Designing a minibinder for an Actinomycetes helix-turn-helix protein

A surface rich in arginine and glutamine poses a chemical problem. Its side chains are comfortable in water, so a binder must repay them for the water it displaces while also fitting around the prolines and leucines among them. The target here, a helix-turn-helix protein from Actinomycetes, offers such a site to a 94-residue minibinder.

Target sequence: MPRRAGQISPTTLRAAMSRRGVSADDIAAHLDISPNTVHSWLDGTRAPSAPLLVGLARALGLRPADLTLVSEDEERLHDLRLHAGLLQQEACEAAGLRQPQLSKMERGVSAPREELCNALAAAYGVPPARVLEAWNRTRNDRRRQSGAKFV

Starting binder sequence: MSPQYRRAARVLRRLPTPAARRYFFYTIGYDLQQDGYTKEEIVDVLYDIVDDDPDLRDLVDDAPDLPDFPDPEAYFTDAELAEIDAEFEEVYAQ

Predicted structure:
């Protein structure tokens, strides 16, 4: 089954928790969330929000990508944002974008112009080339989902 | 309501037509769905966004019955999308 964006590896989470000697209750207290939320990450039924993903990774001495297991060559445009710990509105504020602009880019509808690639790259702390490559993968996903309509 | 959704609520309220409101509503739902949120989590966010505005409550009333949030670009005709884009331009110009 294809991995949804924002999903984290329960195996990696458990291993990191074991290595640090922390429980689900410890994580819940640290992040100020319900232990049930942490258990939902451990059993794979829910994904953390972007800010919680970064907070969780930081608490465990990991990068967000270490938990999501989405490598650079697999990143879609929204993965870059999630790994930066930003909700869509926060990314828009940081990059000087309006939410419909970013949403269309993340859905593969609109290509980012060079200036937008640079702004997103700065907001996410990555090179502009990674933004463009991630968007290309996003667009390719859209084409597959739409049945690859042909003219 | 969290600060990032406060702006979304203001934009949603200022959109003049039901189609543009539905487009933005589905945009929020679809993008959260793509970020890995469950339907229940998304419905909670959408209720939080519209909770205090009776003009927007109809948008969330059918959300629990949806199997998935649709891609807003596939849900509307090209003519509707052009009109919706014009509404967003006007709202953001203010």
């Amino acid at each position: 089954m294809p991995r949804r964006a924002g999903q984290i590896s329960p195996t990696t989470l458990r291993a990191a928790m074991s290595r640090r000697g922390v429980s689900a209750d410890d994580i819940a207290a640290h992040l100020d969330i319900s232990p049930n939320t942490v258990h939902s990450w451990l059993d794979g039924t829910r994904a953390p929000s972007a800010p919680l993903l970064v907070g969780l990774a930081r608490a465990l001495g990991l990068r967000p990508a270490d938990l999501t297991l989405v490598s650079e060559d697999e990143e879609r445009l929204h993965d870059l944002r999630l790994h930066a710990g930003l909700l869509q509105q926060e990314a828009c504020e940081a990059a000087g974008l309006r939410q419909p602009q970013l949403s269309k880019m993340e859905r593969g509808v609109s290509a980012p112009r060079e200036e937008l690639c640079n702004a997103l790259a700065a907001a996410y702390g990555v090179p502009p080339a990674r933004v463009l490559e991630a968007w290309n993968r996003t667009r390719n996903d859209r084409r597959r989902q739409s049945g690859a309509k042909f003219v | 309501m969290s600060p990032q959704y406060r702006r979304a609520a203001r934009v949603l309220r200022r959109l003049p037509t039901p189609a543009a409101r539905r487009y933005f509503f589905y945009t929020i739902g679809y993008d959260l769905q793509q970020d890995g949120y469950t339907k229940e989590e998304i419905v909670d966010v959408l209720y939080d966004i519209v909770d205090d505005d009776p003009d927007l409550r109809d948008l969330v009333d059918d959300a629990p019955d949806l199997p998935d949030f649709p891609d807003p670009e596939a849900y509307f005709t090209d003519a509707e999308l052009a009109e919706i884009d014009a509404e967003f331009e006007e709202v953001y110009a203010q």

Every structure here is computed, as is every verdict on whether a swap strengthens binding, weakens it or leaves it alone; nothing is measured. Each design is compared with the parent, the best design so far, and swaps are always in the binder.

What happens with D31E, which lengthens an acidic side chain in the binder's second helix?

Result: Predicted binding is far weaker. In the parent, D31 hydrogen-bonds to the target's Q88 and S103 and forms a salt bridge with its R107. With glutamate, the binder cannot be placed reliably. Since the charge is unchanged, the extra methylene probably pushes the carboxylate out of position.

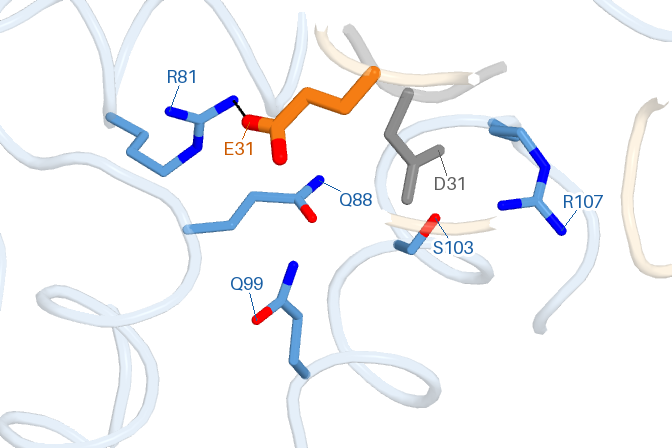
D31E, with the old side chain in gray, the new one in orange and target residues R81, Q88, Q99, S103 and R107 in blue. Throughout, dashed lines are the polar contacts of just the one model drawn; the text follows the consensus of the predictions, so the two can differ.

How does Y92L, in the fifth helix, fare?

Result: The modelled interface deteriorates sharply. Y92 lies against the target's R98 and P100, and the leucine design has no dependable docking position. A broad, flat ring may cover those residues in a way that a shorter, branched chain cannot.

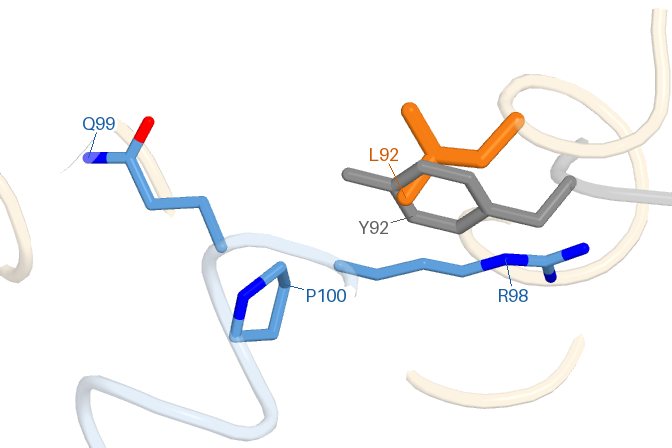
Y92L beside target residues R98, Q99 and P100.

What about T27F, which puts an aromatic ring on the second helix?

Result: This is expected to hurt badly. T27 only grazes the target's S103 and R107, yet with phenylalanine the binder's placement becomes uncertain. The ring is likely too bulky for the space available.

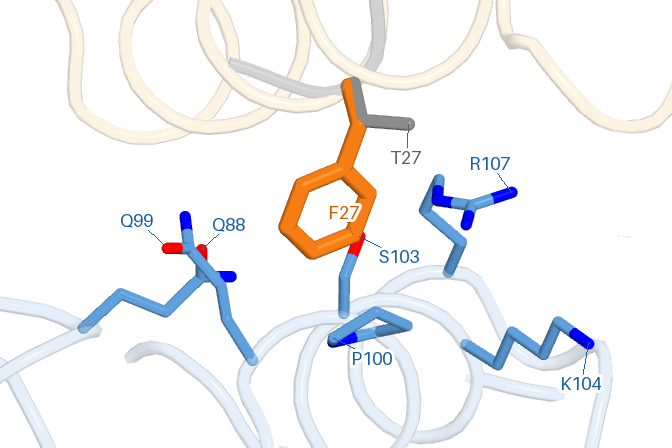
T27F laid onto the parent's pose, among target residues Q88, Q99, P100, S103, K104 and R107.

What does Y37F do, by removing a hydroxyl from the loop after that helix?

Result: It is predicted to be harmless, with no clear gain, so the parent stays. Both rings rest against the target's S49, and F37 adds a backbone hydrogen bond to the target's R4. The hydroxyl appears dispensable.

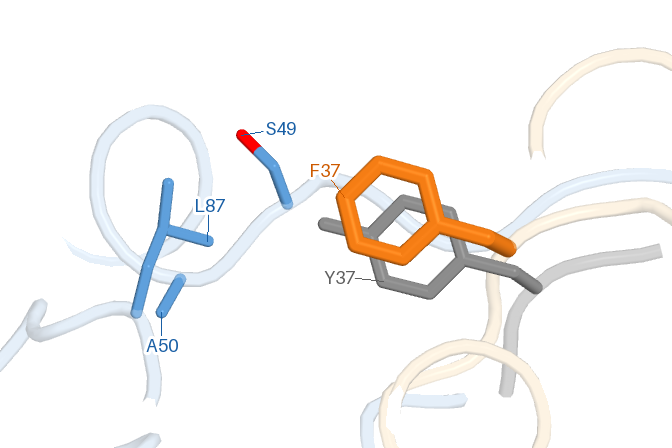
Y37F with target residues S49, A50 and L87.

How does the binder respond to E41Y in the third helix?

Result: Predicted affinity decreases steeply. E41 lies along the target's R46 and forms a salt bridge with it, whereas the tyrosine design yields no trustworthy complex. Loss of the charge pair is a plausible cause, though the added bulk could also matter.

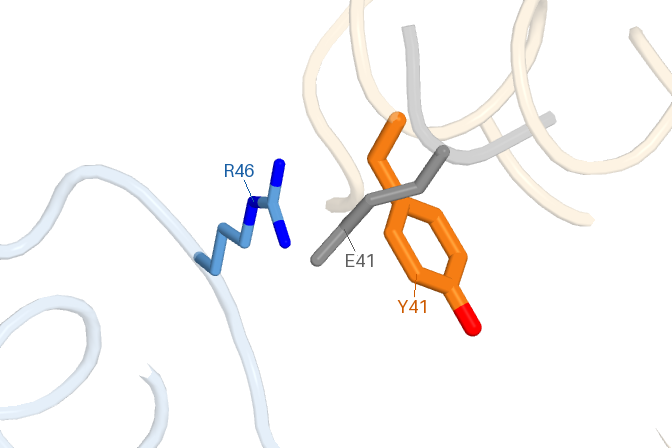
E41Y next to target residue R46.

What follows from D35G, which removes a side chain at the end of the second helix?

Result: The swap is predicted to be very harmful. D35 makes a salt bridge with the target's R81 and touches its L82. Glycine can replace neither side-chain contact and may also loosen the helix, which could explain why no convincing bound arrangement emerges.

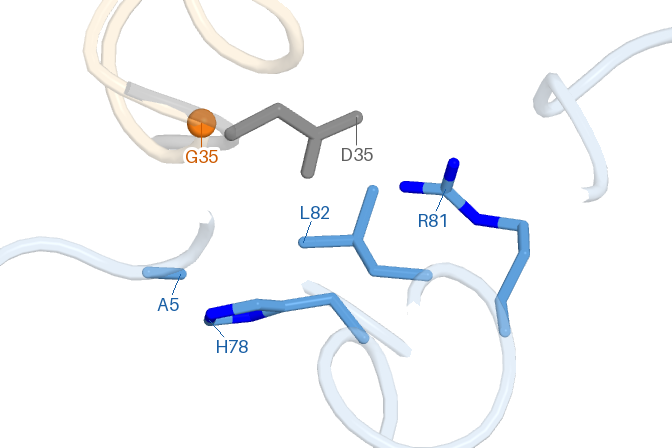
D35G laid onto the parent's pose, with target residues A5, H78, R81 and L82.

What if D31N and Y37E are made together?

Result: Predicted binding is weaker. N31 stays against the target's Q88 and hydrogen-bonds to it and to R81, but loses the bond to S103 and the salt bridge with R107. E37 only brushes the target's R3 and S49. Elsewhere, binder Y23 loses its hydrogen bond to R107, while binder Y5, F24 and E73 gain contact with target Q89, P100 and K104, respectively. The lost charge at 31 and the lost ring at 37 are both suspects, and this design cannot separate them.

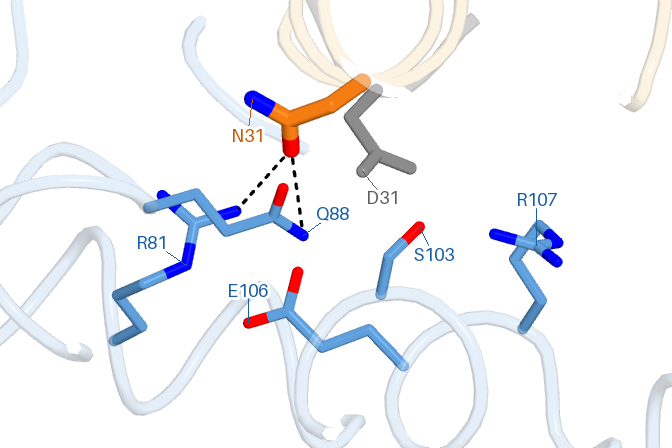
D31N among target residues R81, Q88, S103, E106 and R107.

Where does E73F, a swap in a binder loop, lead?

Result: The modelled interface deteriorates greatly. E73 pairs its charge with the target's R107 and touches its V109. Phenylalanine might seem a good neighbor for valine, but the design finds no reliable position, suggesting that the acid matters more than added hydrophobic surface.

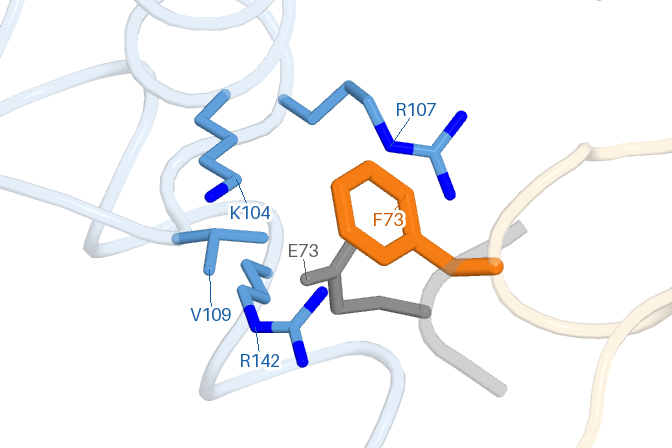
E73F with target residues K104, R107, V109 and R142.

Back in the second helix, what is the effect of D31H?

Result: Predicted affinity falls a long way. The complex is too uncertain to show what replaces the aspartate's links to target Q88, S103 and R107. Taken with the glutamate and asparagine designs, this suggests a position that favors both short reach and negative charge.

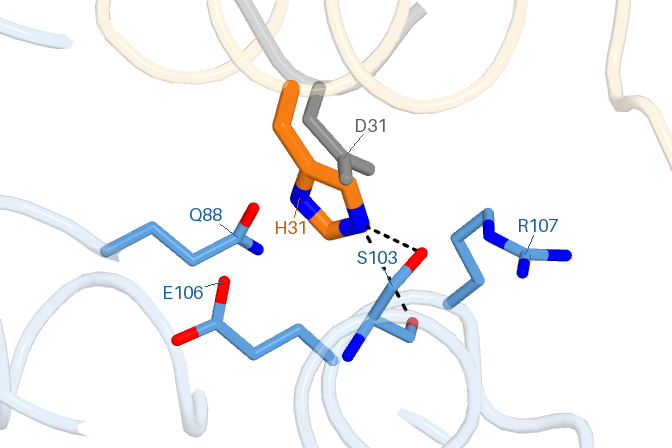
D31H near target residues Q88, S103, E106 and R107.

How does D35A, which leaves just a methyl group, compare with the parent?

Result: It is expected to hurt severely. Alanine cannot form the salt bridge with the target's R81, and the binding geometry is again unresolved. Because alanine suits helices, the missing aspartate side chain explains both swaps at 35 better than glycine's flexibility does.

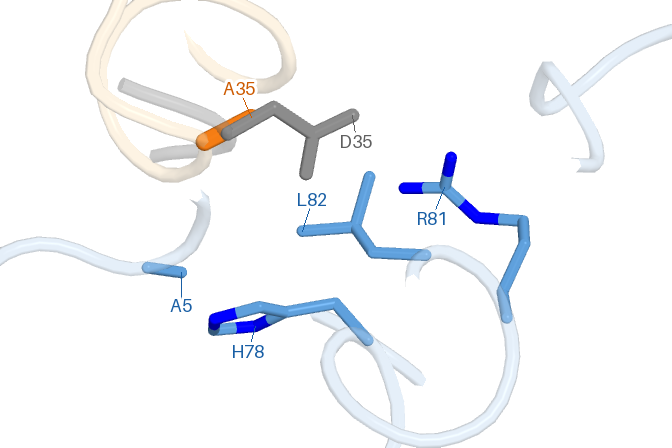
D35A laid onto the parent's pose, with target residues A5, H78, R81 and L82.

What comes of I28Q, which trades a hydrophobic side chain on the second helix for an amide?

Result: Predicted affinity increases, and this design becomes the parent. I28 hardly reaches the target's Q99, whereas Q28 hydrogen-bonds to it. The gain probably comes from giving that polar side chain a partner able to donate and accept hydrogen bonds.

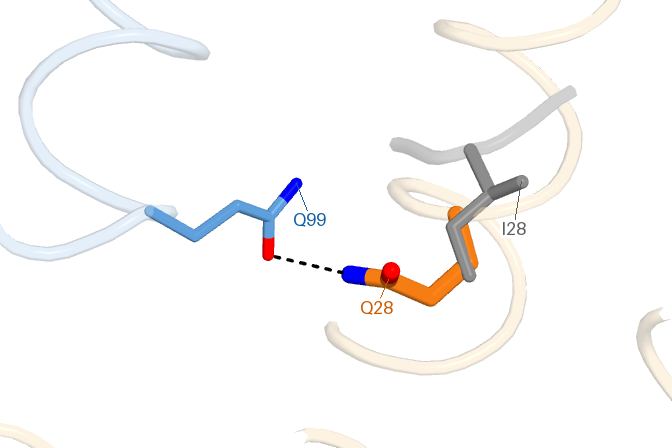
I28Q beside target residue Q99.

With Q28 in place, what does F88L do in the fifth helix?

Result: The modelled interface improves, and L88 is carried forward. Both phenylalanine and leucine sit against the target's P100, so the contacts do not explain the gain.

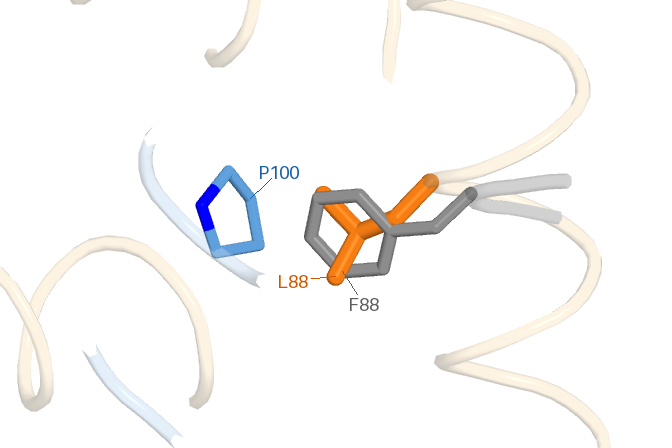
F88L beside target residue P100.

How does R7K, an exchange of positive side chains in the first helix, turn out?

Result: Predicted binding is about the same, and the parent keeps R7. The arginine touches the target's Q89 and forms a salt bridge with its E93, while lysine merely skims Q89. That salt bridge seems to contribute little, perhaps because water competes well for both charges.

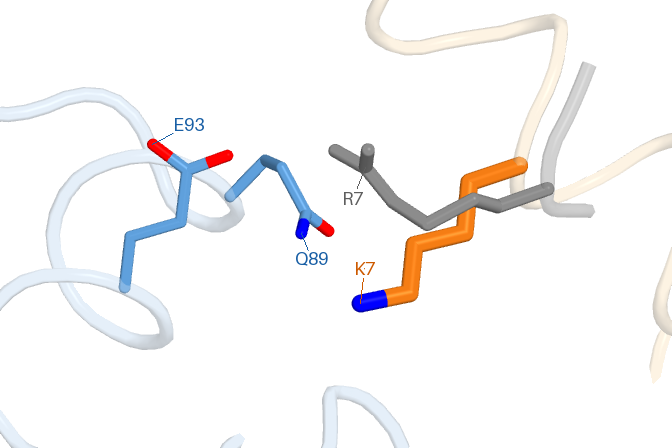
R7K with target residues Q89 and E93.

And Q4M, one turn away on the same helix?

Result: Predicted affinity is essentially unchanged, and the swap is not kept. Q4 leans on the target's Q89, while M4 makes no lasting contact with the target. This contact, too, appears peripheral.

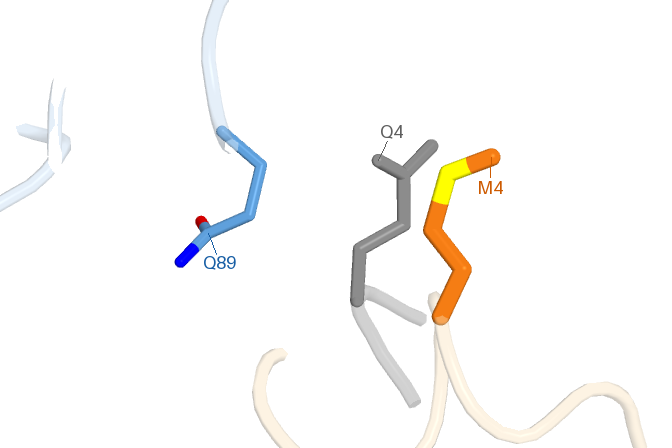
Q4M with target residue Q89.

What happens when T27I and Q33H are combined on the second helix?

Result: The pair is expected to help, and both swaps are kept. Where T27 only grazes target S103 and R107, I27 settles against target P100. Q33 has no consistent partner, but H33 meets the target's M1, P2 and R4. Binder F24 and Q34 also gain contact with target P100 and H78, respectively. Isoleucine, branched like threonine, may add hydrophobic contact where phenylalanine is too large, but neither swap is tested alone, so neither can take the credit.

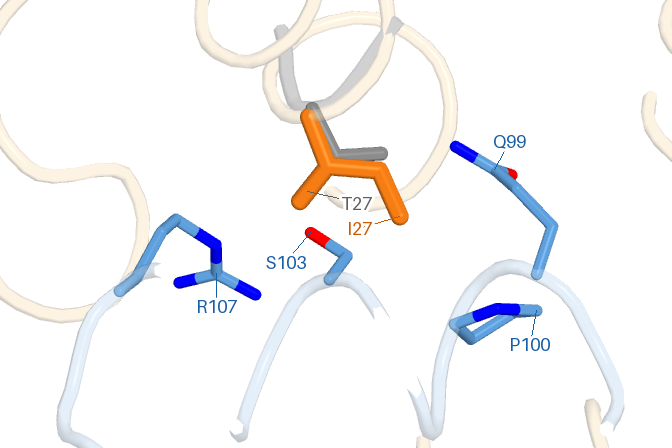
T27I among target residues Q99, P100, S103 and R107.

The best design overall carries T27I, I28Q, Q33H and F88L. Its predicted binding is far stronger than that of the starting binder, and its interface is modelled with confidence.

Final binder sequence: MSPQYRRAARVLRRLPTPAARRYFFYIQGYDLHQDGYTKEEIVDVLYDIVDDDPDLRDLVDDAPDLPDFPDPEAYFTDAELAEIDAELEEVYAQ

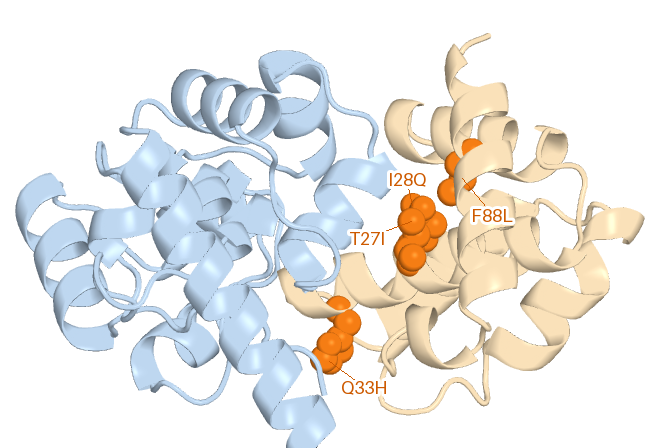
The whole final complex, with the target in pale blue, the binder in pale orange and the side chains that differ from the start as orange spheres.

What, then, does this target want? The predictions favor acidic binder residues facing its positive charges: D35 at target R81, E73 at R107 and, though never swapped, D71 at R107 and R142 and D85 at K104. They favor a short aspartate at 31, hydrogen-bonded to target Q88 and S103. E41 also seems worth keeping, although its starting salt bridge with target R46, like that of D31 with R107, is not among the final contacts.

Around target P100, the predictions favor nonpolar and aromatic surfaces: leucine at binder position 88, tyrosine at 92, and isoleucine at 27, the last supported only in combination with histidine at 33, which meets the start of the target chain. Position 28 does better with an amide that can hydrogen-bond to target Q99. Binder positions 4 and 7 tolerate the swaps tried, and 37 can spare its hydroxyl. The predictions argue against removing the acids at 35, 41 and 73, enlarging the side chain at 31, putting a bulky ring at 27, and trading the ring at 92 for leucine.